The target is CLL_A1253, a UPF0102 family protein from Clostridium botulinum.

Target sequence: MKKFNKDIGTYCEKLSCDYLIEHNFKILECNFKNFLGEIDIICIKNSILIIIEVKGRYNYEFGLPKESVSISKQKNIIKVTKSYINYKKLYNFNVRFDVIEIYLNKLNSSYKINHIKDAFRT

The site spans a helical surface (target F4, D7, I8, T10, Y11, E13, K14, C17, D18, I21 and E22), strand residues I27, C30 and Y111, and loop residues N31 and S109 once the chain is folded. The binder is a 64-residue minibinder.

Starting binder: NKRAEKNIALLRVGVGEKPGETKPLTFEEFLKAKAFVEKEFEKTDDFEEVLEKAREFVRSLRAQ

All structures and binding effects here come from computation, not from experiment. Each round edits the reference, meaning the best binder so far.

## Round 1

Q: What follows from P24Q in a binder loop and L31Y in helix 2?

A: The pair is predicted to weaken binding. In the reference, binder P24 rests on target Y111, and binder L31 on target D7. The variant cannot be placed reliably, so its contacts offer no explanation. The starting design remains the reference.

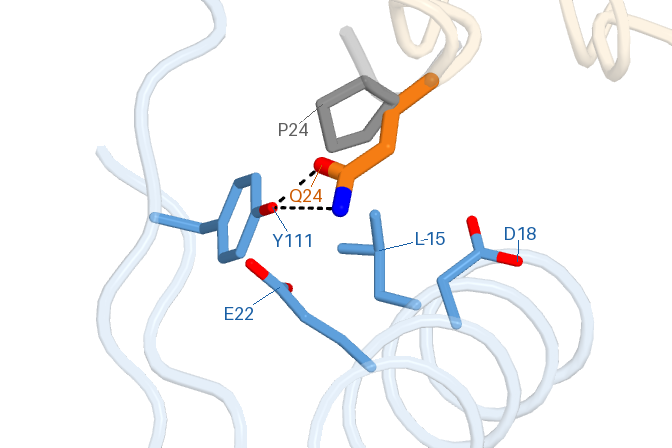
P24Q near target L15, D18, E22 and Y111, with the old side chain gray, the new one orange and target residues blue. Only one of the repeated predictions is pictured each time, with dashes for its possible hydrogen bonds; the text follows the consensus of the predictions, so the two can differ.

## Round 2

Q: What about L11R in a loop, with K39R in helix 2?

A: Predicted binding is about unchanged, and neither edit is kept. Binder L11 lies against target C17 and C30. Arginine keeps C30 and makes a backbone hydrogen bond to target K14, perhaps an even trade. Binder position 39 has no lasting contact either way.

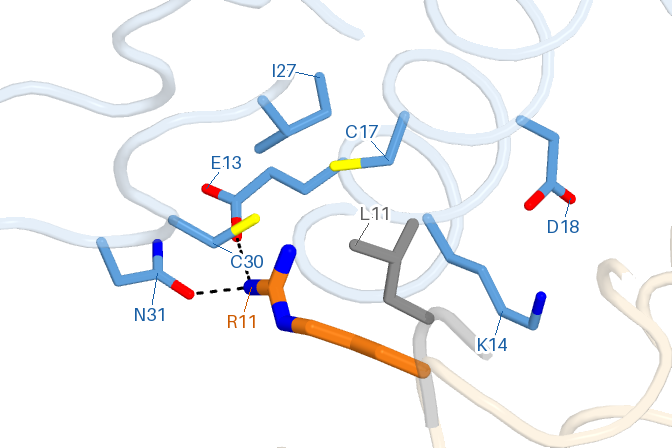
L11R beside target K14, C17, C30 and their neighbours.

## Round 3

Q: Helix 1 takes N7L and A9L. How does the design respond?

A: The modelled interaction gets much stronger. Binder A9 has no steady contact, whereas L9 reaches target E13, K14 and C30. Leucine plausibly fits against the cysteine and the carbon stems of the two charged residues. Binder N7 grazes target T10 and N31, while L7 holds no contact.

The binder also repositions: its R12 gains a salt bridge to target D18 and packing against I21, while its V13 loses a backbone hydrogen bond to target K14. L9 looks the likelier contributor, but the edits are not separated. Both enter the reference.

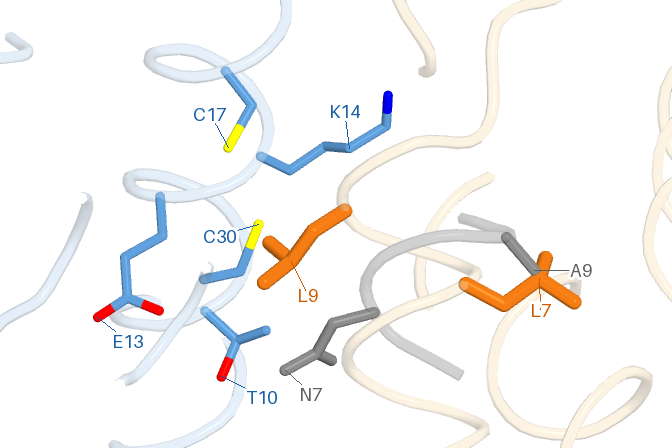
A9L and N7L near target E13, K14 and C30, with the old binder laid onto the new pose.

## Round 4

Q: How do L9P in helix 1 and L31K in helix 2 fare?

A: They are predicted to weaken binding greatly and are dropped. Binder P9 touches target C17 and C30 but gives up leucine's contacts with E13 and K14. Binder K31 only brushes target D7, despite the opposite charges. The pose moves, and binder F27 leaves target F4. Proline, lacking a backbone NH, may distort the helix.

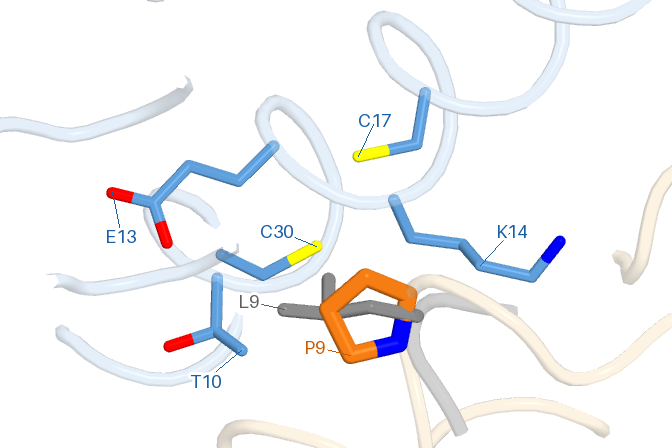
L9P among target T10, E13, K14, C17 and C30.

## Round 5

Q: What happens with I8R and L10F, both in helix 1?

A: The modelled interaction gets much weaker, so the reference stands. Binder position 8 swaps a faint contact with target K14 for one with C30. Binder L10 skims target K14, I27 and C30, while F10 settles on K14.

In the shifted pose, binder N1 and R3 engage target N31, and R3 pairs with target E13. However, binder L9 leaves target E13 and K14, and binder L11 loses its backbone hydrogen bond to K14. These losses seem to outweigh the gains.

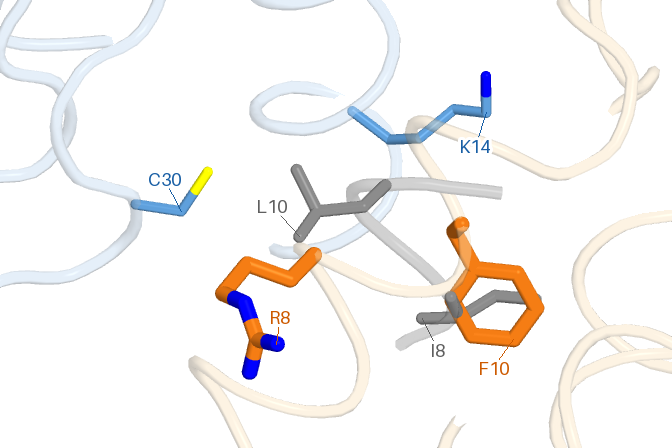
L10F and I8R near target K14 and C30, with the old binder overlaid on the new pose.

## Round 6

Q: What is the effect of E5L in helix 1 with L51K in helix 3?

A: The pair is predicted to strengthen binding, and both edits are carried forward. Binder E5 hardly reaches target T10 and N31, whereas L5 packs against N31. Binder L9 adds a backbone hydrogen bond to target K14, and binder L10 now rests on target I27. Leucine may seat helix 1 better than glutamate. Position 51 stays out of steady contact, though an indirect effect is possible.

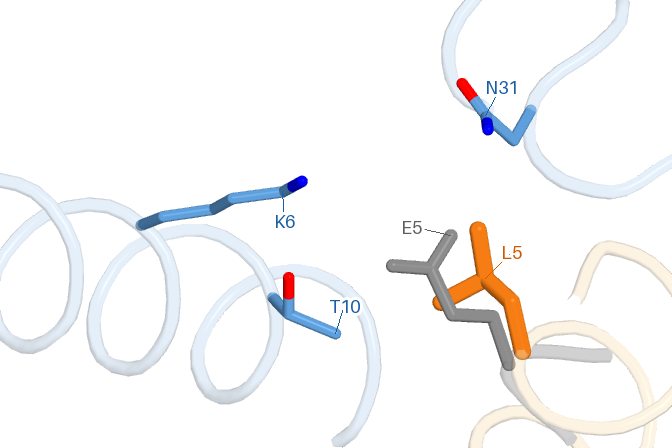
E5L beside target K6, T10 and N31.

## Round 7

Q: Helix 2 takes F27L and L31Y. What results?

A: The modelled interaction gets weaker, and the edits are discarded. Binder F27 spans target F4, D7, I8 and Y11. Leucine keeps I8, Y11 and the backbone hydrogen bond to Y11, but appears too small to cover the rest. Binder Y31 lies on target D7, as L31 does.

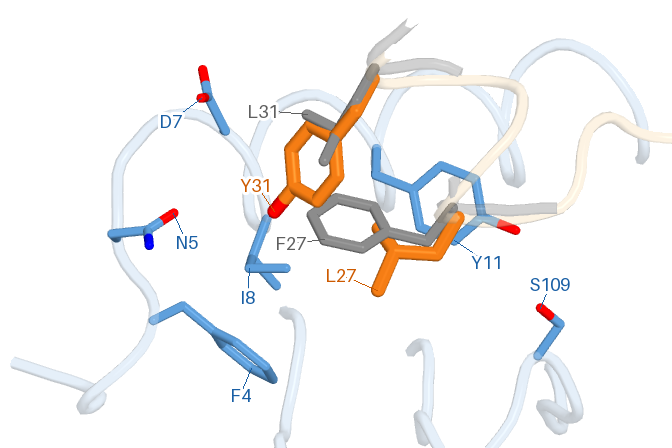
F27L and L31Y with target F4, D7, I8 and Y11.

## Round 8

Q: What do L9D in helix 1 and L25F in a loop do?

A: They are predicted to weaken binding sharply, and neither stays. Binder D9 forms a salt bridge with target K14 but loses leucine's packing and backbone hydrogen bond. Binder F25 keeps the backbone bond to target Y11 without L25's packing on K14, and binder L5 leaves target N31. A charge pair apparently cannot replace that much close fit.

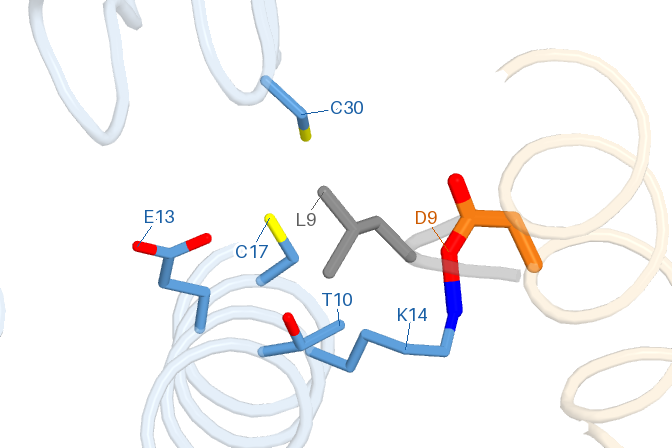
L9D near target E13, K14 and C30.

## Round 9

Q: How about L10W in helix 1 and F27Y in helix 2?

A: Modelled binding gets weaker, leaving the reference unchanged. Binder W10 covers target I27 and C30 like leucine, finding no new partner. Binder Y27 loses target F4, and binder L9 loses its backbone bond to target K14. Either the bulky tryptophan or the added hydroxyl could disturb the fit.

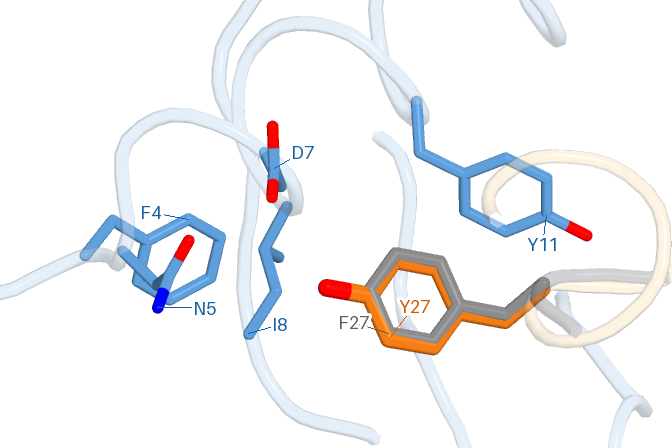
F27Y among target F4, N5, D7, I8 and Y11.

## Round 10

Q: What comes of L9A in helix 1 with L11R in the following loop?

A: A large weakening of binding is predicted, so both are dropped. Binder A9 holds none of leucine's contacts. Binder R11 merely grazes target K14, I27 and C30, without L11's backbone bond to K14. As the pose shifts, binder L5 and L10 lose their packing too, suggesting that this stretch seats as a unit.

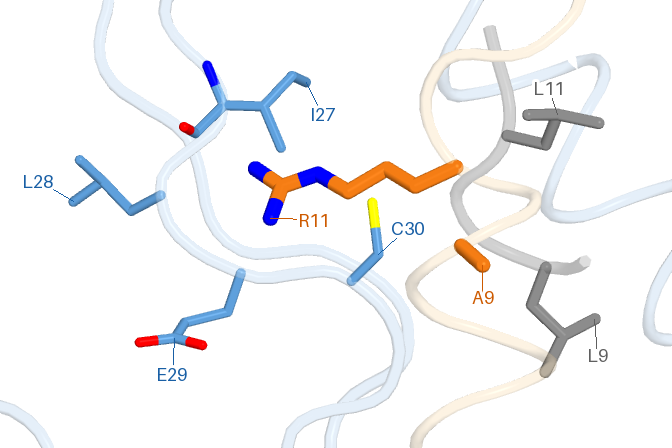
L9A and L11R near target I27, L28, E29 and C30, with the old binder laid onto the new pose.

## Round 11

Q: And if F27Y in helix 2 comes with I8N in helix 1?

A: The modelled interaction gets far weaker, and the reference holds. Binder Y27 again misses target F4, while binder position 8 moves its light touch from target K14 to C30. In the altered pose, binder K34 gains packing on target D7, but binder L5 leaves target N31, and binder L9 loses target E13 and its backbone bond to K14. Binder I8 may help position helix 1 despite its slight contact.

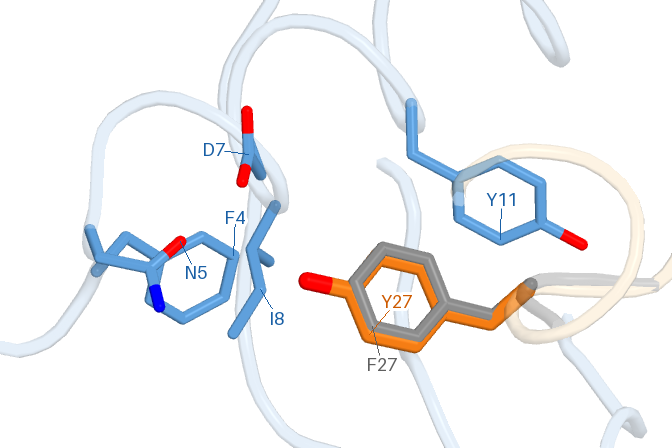
F27Y beside target F4, D7, I8 and Y11.

## Round 12

Q: How does the design take L5Q in helix 1 and L11E in the loop?

A: The pair is predicted to weaken binding greatly and is not kept. Binder Q5 hydrogen-bonds to target N31 instead of packing there, and binder E11 retains the backbone bond to target K14. Binder P24 gains target Y111, but binder L9's backbone bond and L25's packing, both with target K14, disappear. So does the salt bridge from binder R12 to target D18. Added negative charge may suit this acidic neighbourhood poorly.

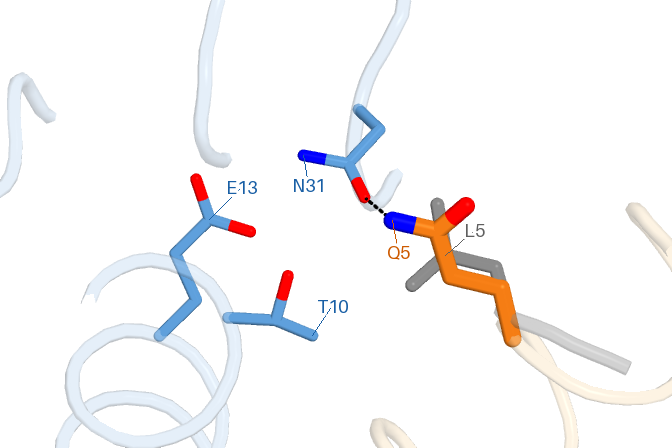
L5Q with target T10, E13 and N31.

## Round 13

Q: What follows from R12H in the loop and L31R in helix 2?

A: Predicted binding gets much weaker, and both edits are set aside. Binder R12 forms salt bridges with target D18 and E22 and lies along I21, while binder L31 rests on target D7. The variant has no trustworthy pose, but the shorter, mostly neutral histidine would probably struggle to keep those bridges.

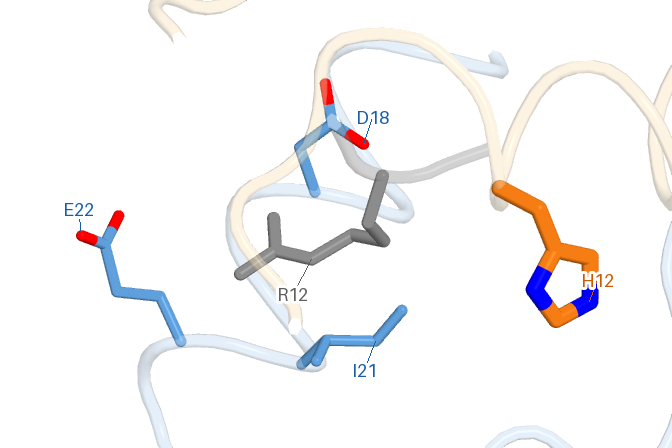
R12H near target D18, I21 and E22.

## Round 14

Q: What about L10I in helix 1 with F30E in helix 2?

A: They are predicted to weaken binding severely, so the reference stays. Binder L10 covers target I27 and C30, and binder F30 covers target T10, Y11 and K14. The new arrangement is too uncertain to read. Replacing an interface ring with a charge could be costly, as could isoleucine's branching next to the helix backbone.

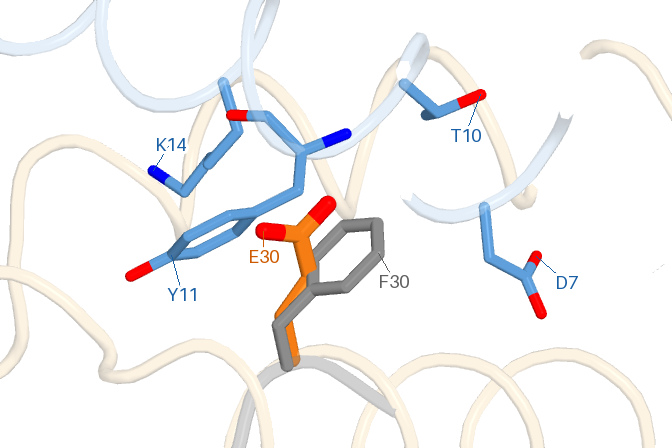
F30E near target D7, T10, Y11 and K14, with the variant laid onto the earlier pose.

## Round 15

Q: How do the loop edits R12H and L25S fare together?

A: The modelled interaction gets much weaker, and neither is retained. Binder H12 touches target D18, I21 and E22 and hydrogen-bonds to E22, but arginine's salt bridges are gone. Binder S25 keeps the backbone bond to target Y11 and loses the packing on K14. Binder P24 gains target Y111, while binder L9 loses its backbone bond to target K14. Lost charge and lost nonpolar surface may both matter.

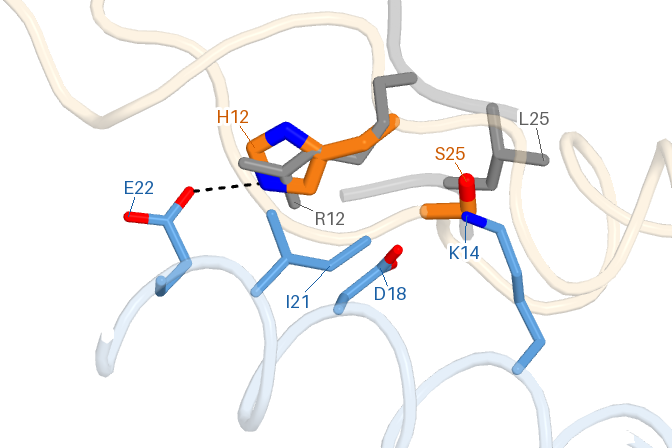
R12H and L25S with target K14, D18, I21 and E22.

## Round 16

Q: What is the effect of L9Q in helix 1 and F27V in helix 2?

A: Binding is predicted to weaken sharply, and the edits are dropped. They replace binder L9, which sits on target E13, K14 and C30, and binder F27, which spans target F4, D7, I8 and Y11. No dependable pose emerges. Polar glutamine and small valine may undermine both patches at once.

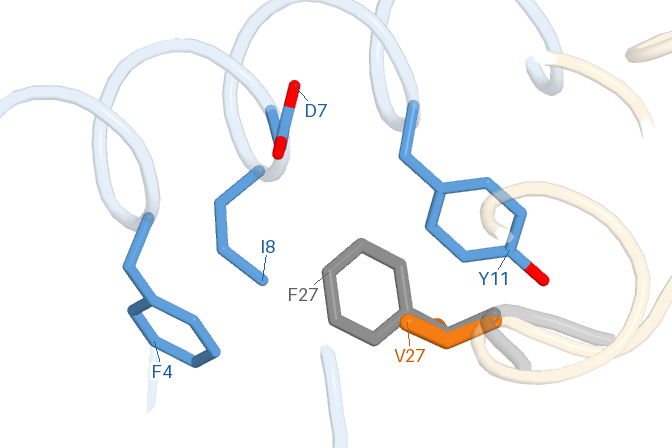
F27V near target F4, D7, I8 and Y11, with the variant overlaid on the earlier pose.

## Round 17

Q: Helix 2 takes F27M and L31R. What happens?

A: The modelled interaction gets far weaker, so the reference is unchanged. Binder F27 and L31 both lie against target D7, but their replacements cannot be located with confidence. Flexible methionine may be a poor substitute for a flat ring, and any attraction between arginine and D7 does not rescue the pair.

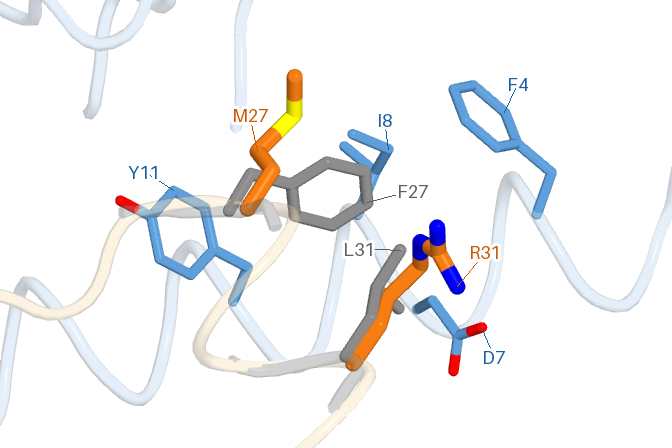
F27M and L31R near target F4, D7, I8 and Y11, with the variant placed on the earlier pose.

## Round 18

Q: What if L9A in helix 1 comes with N1S at the binder's N-terminus?

A: The pair is predicted to weaken binding and is discarded. Position 1 has no steady contact before or after. Binder A9 keeps target C30 and the backbone bond to K14 but no longer packs against E13 or K14, and binder L10 leaves target C30. This points to side-chain size at position 9. The loss is milder than in round 10, suggesting that L11R adds to the damage there.

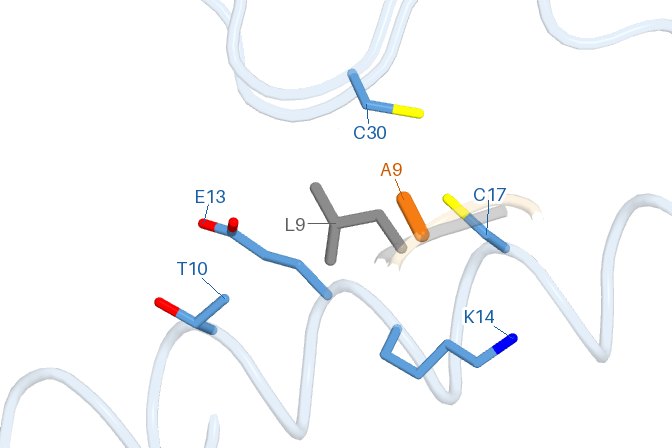
L9A among target T10, E13, K14, C17 and C30.

## Round 19

Q: What do L5E and L7Y do in helix 1?

A: The modelled interaction gets much weaker, and neither edit is kept. Binder E5 trades leucine's contact with target N31 for packing and a hydrogen bond with T10. Binder Y7, like L7, has no lasting partner. Binder L9 loses its backbone bond to target K14, and binder R12 its bridge to target D18. Round 12 shows these losses too, hinting that a polar residue at position 5 unsettles the segment.

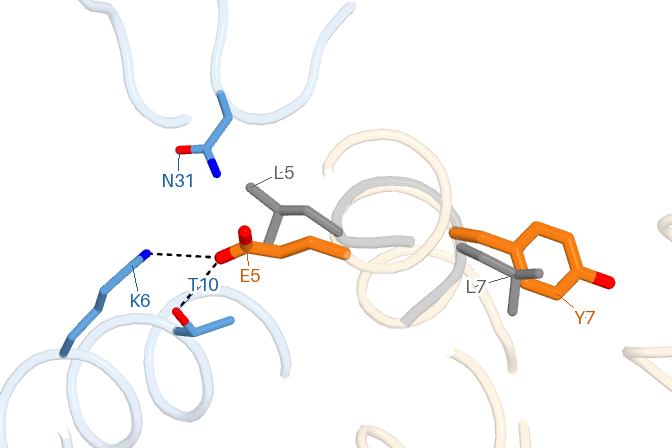
L5E and L7Y beside target K6, T10 and N31.

## The best design and what the target wants

The best design comes from round 6. It carries E5L, N7L, A9L and L51K, has a confidently modelled interface, and is predicted to bind much more strongly than the start.

Final binder: NKRALKLILLLRVGVGEKPGETKPLTFEEFLKAKAFVEKEFEKTDDFEEVKEKAREFVRSLRAQ

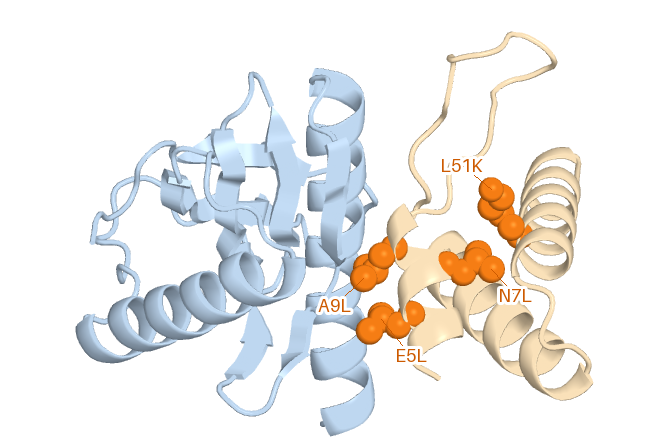
The final complex, with the target pale blue, the binder pale orange and side chains that differ from the start as orange spheres.

In binder helix 1, the predictions favor leucines: L5 on target N31, L9 across target E13, K14 and C30, and L10 on target I27 and C30. Binder L9 and L11 also hold target K14 through backbone hydrogen bonds. At binder position 12 they favor arginine, whose length and charge suit target D18, I21 and E22.

In helix 2, they favor phenylalanine at positions 27 and 30, both against target Y11, with F27 also reaching target F4. Binder L31 packs against target D7, and binder K34 pairs with its charge. In the preceding loop, binder L25 supplies nonpolar contact with target K14 and a backbone bond to Y11, while binder T26 rests on target S109.

The predictions disfavor small, polar or proline residues at binder position 9, polar ones at 5, histidine at 12, and leucine, valine, methionine or tyrosine at 27. Variants that trade packing for a new salt bridge or side-chain hydrogen bond also fare poorly. Because the edits all come in pairs, each single-position preference remains an inference.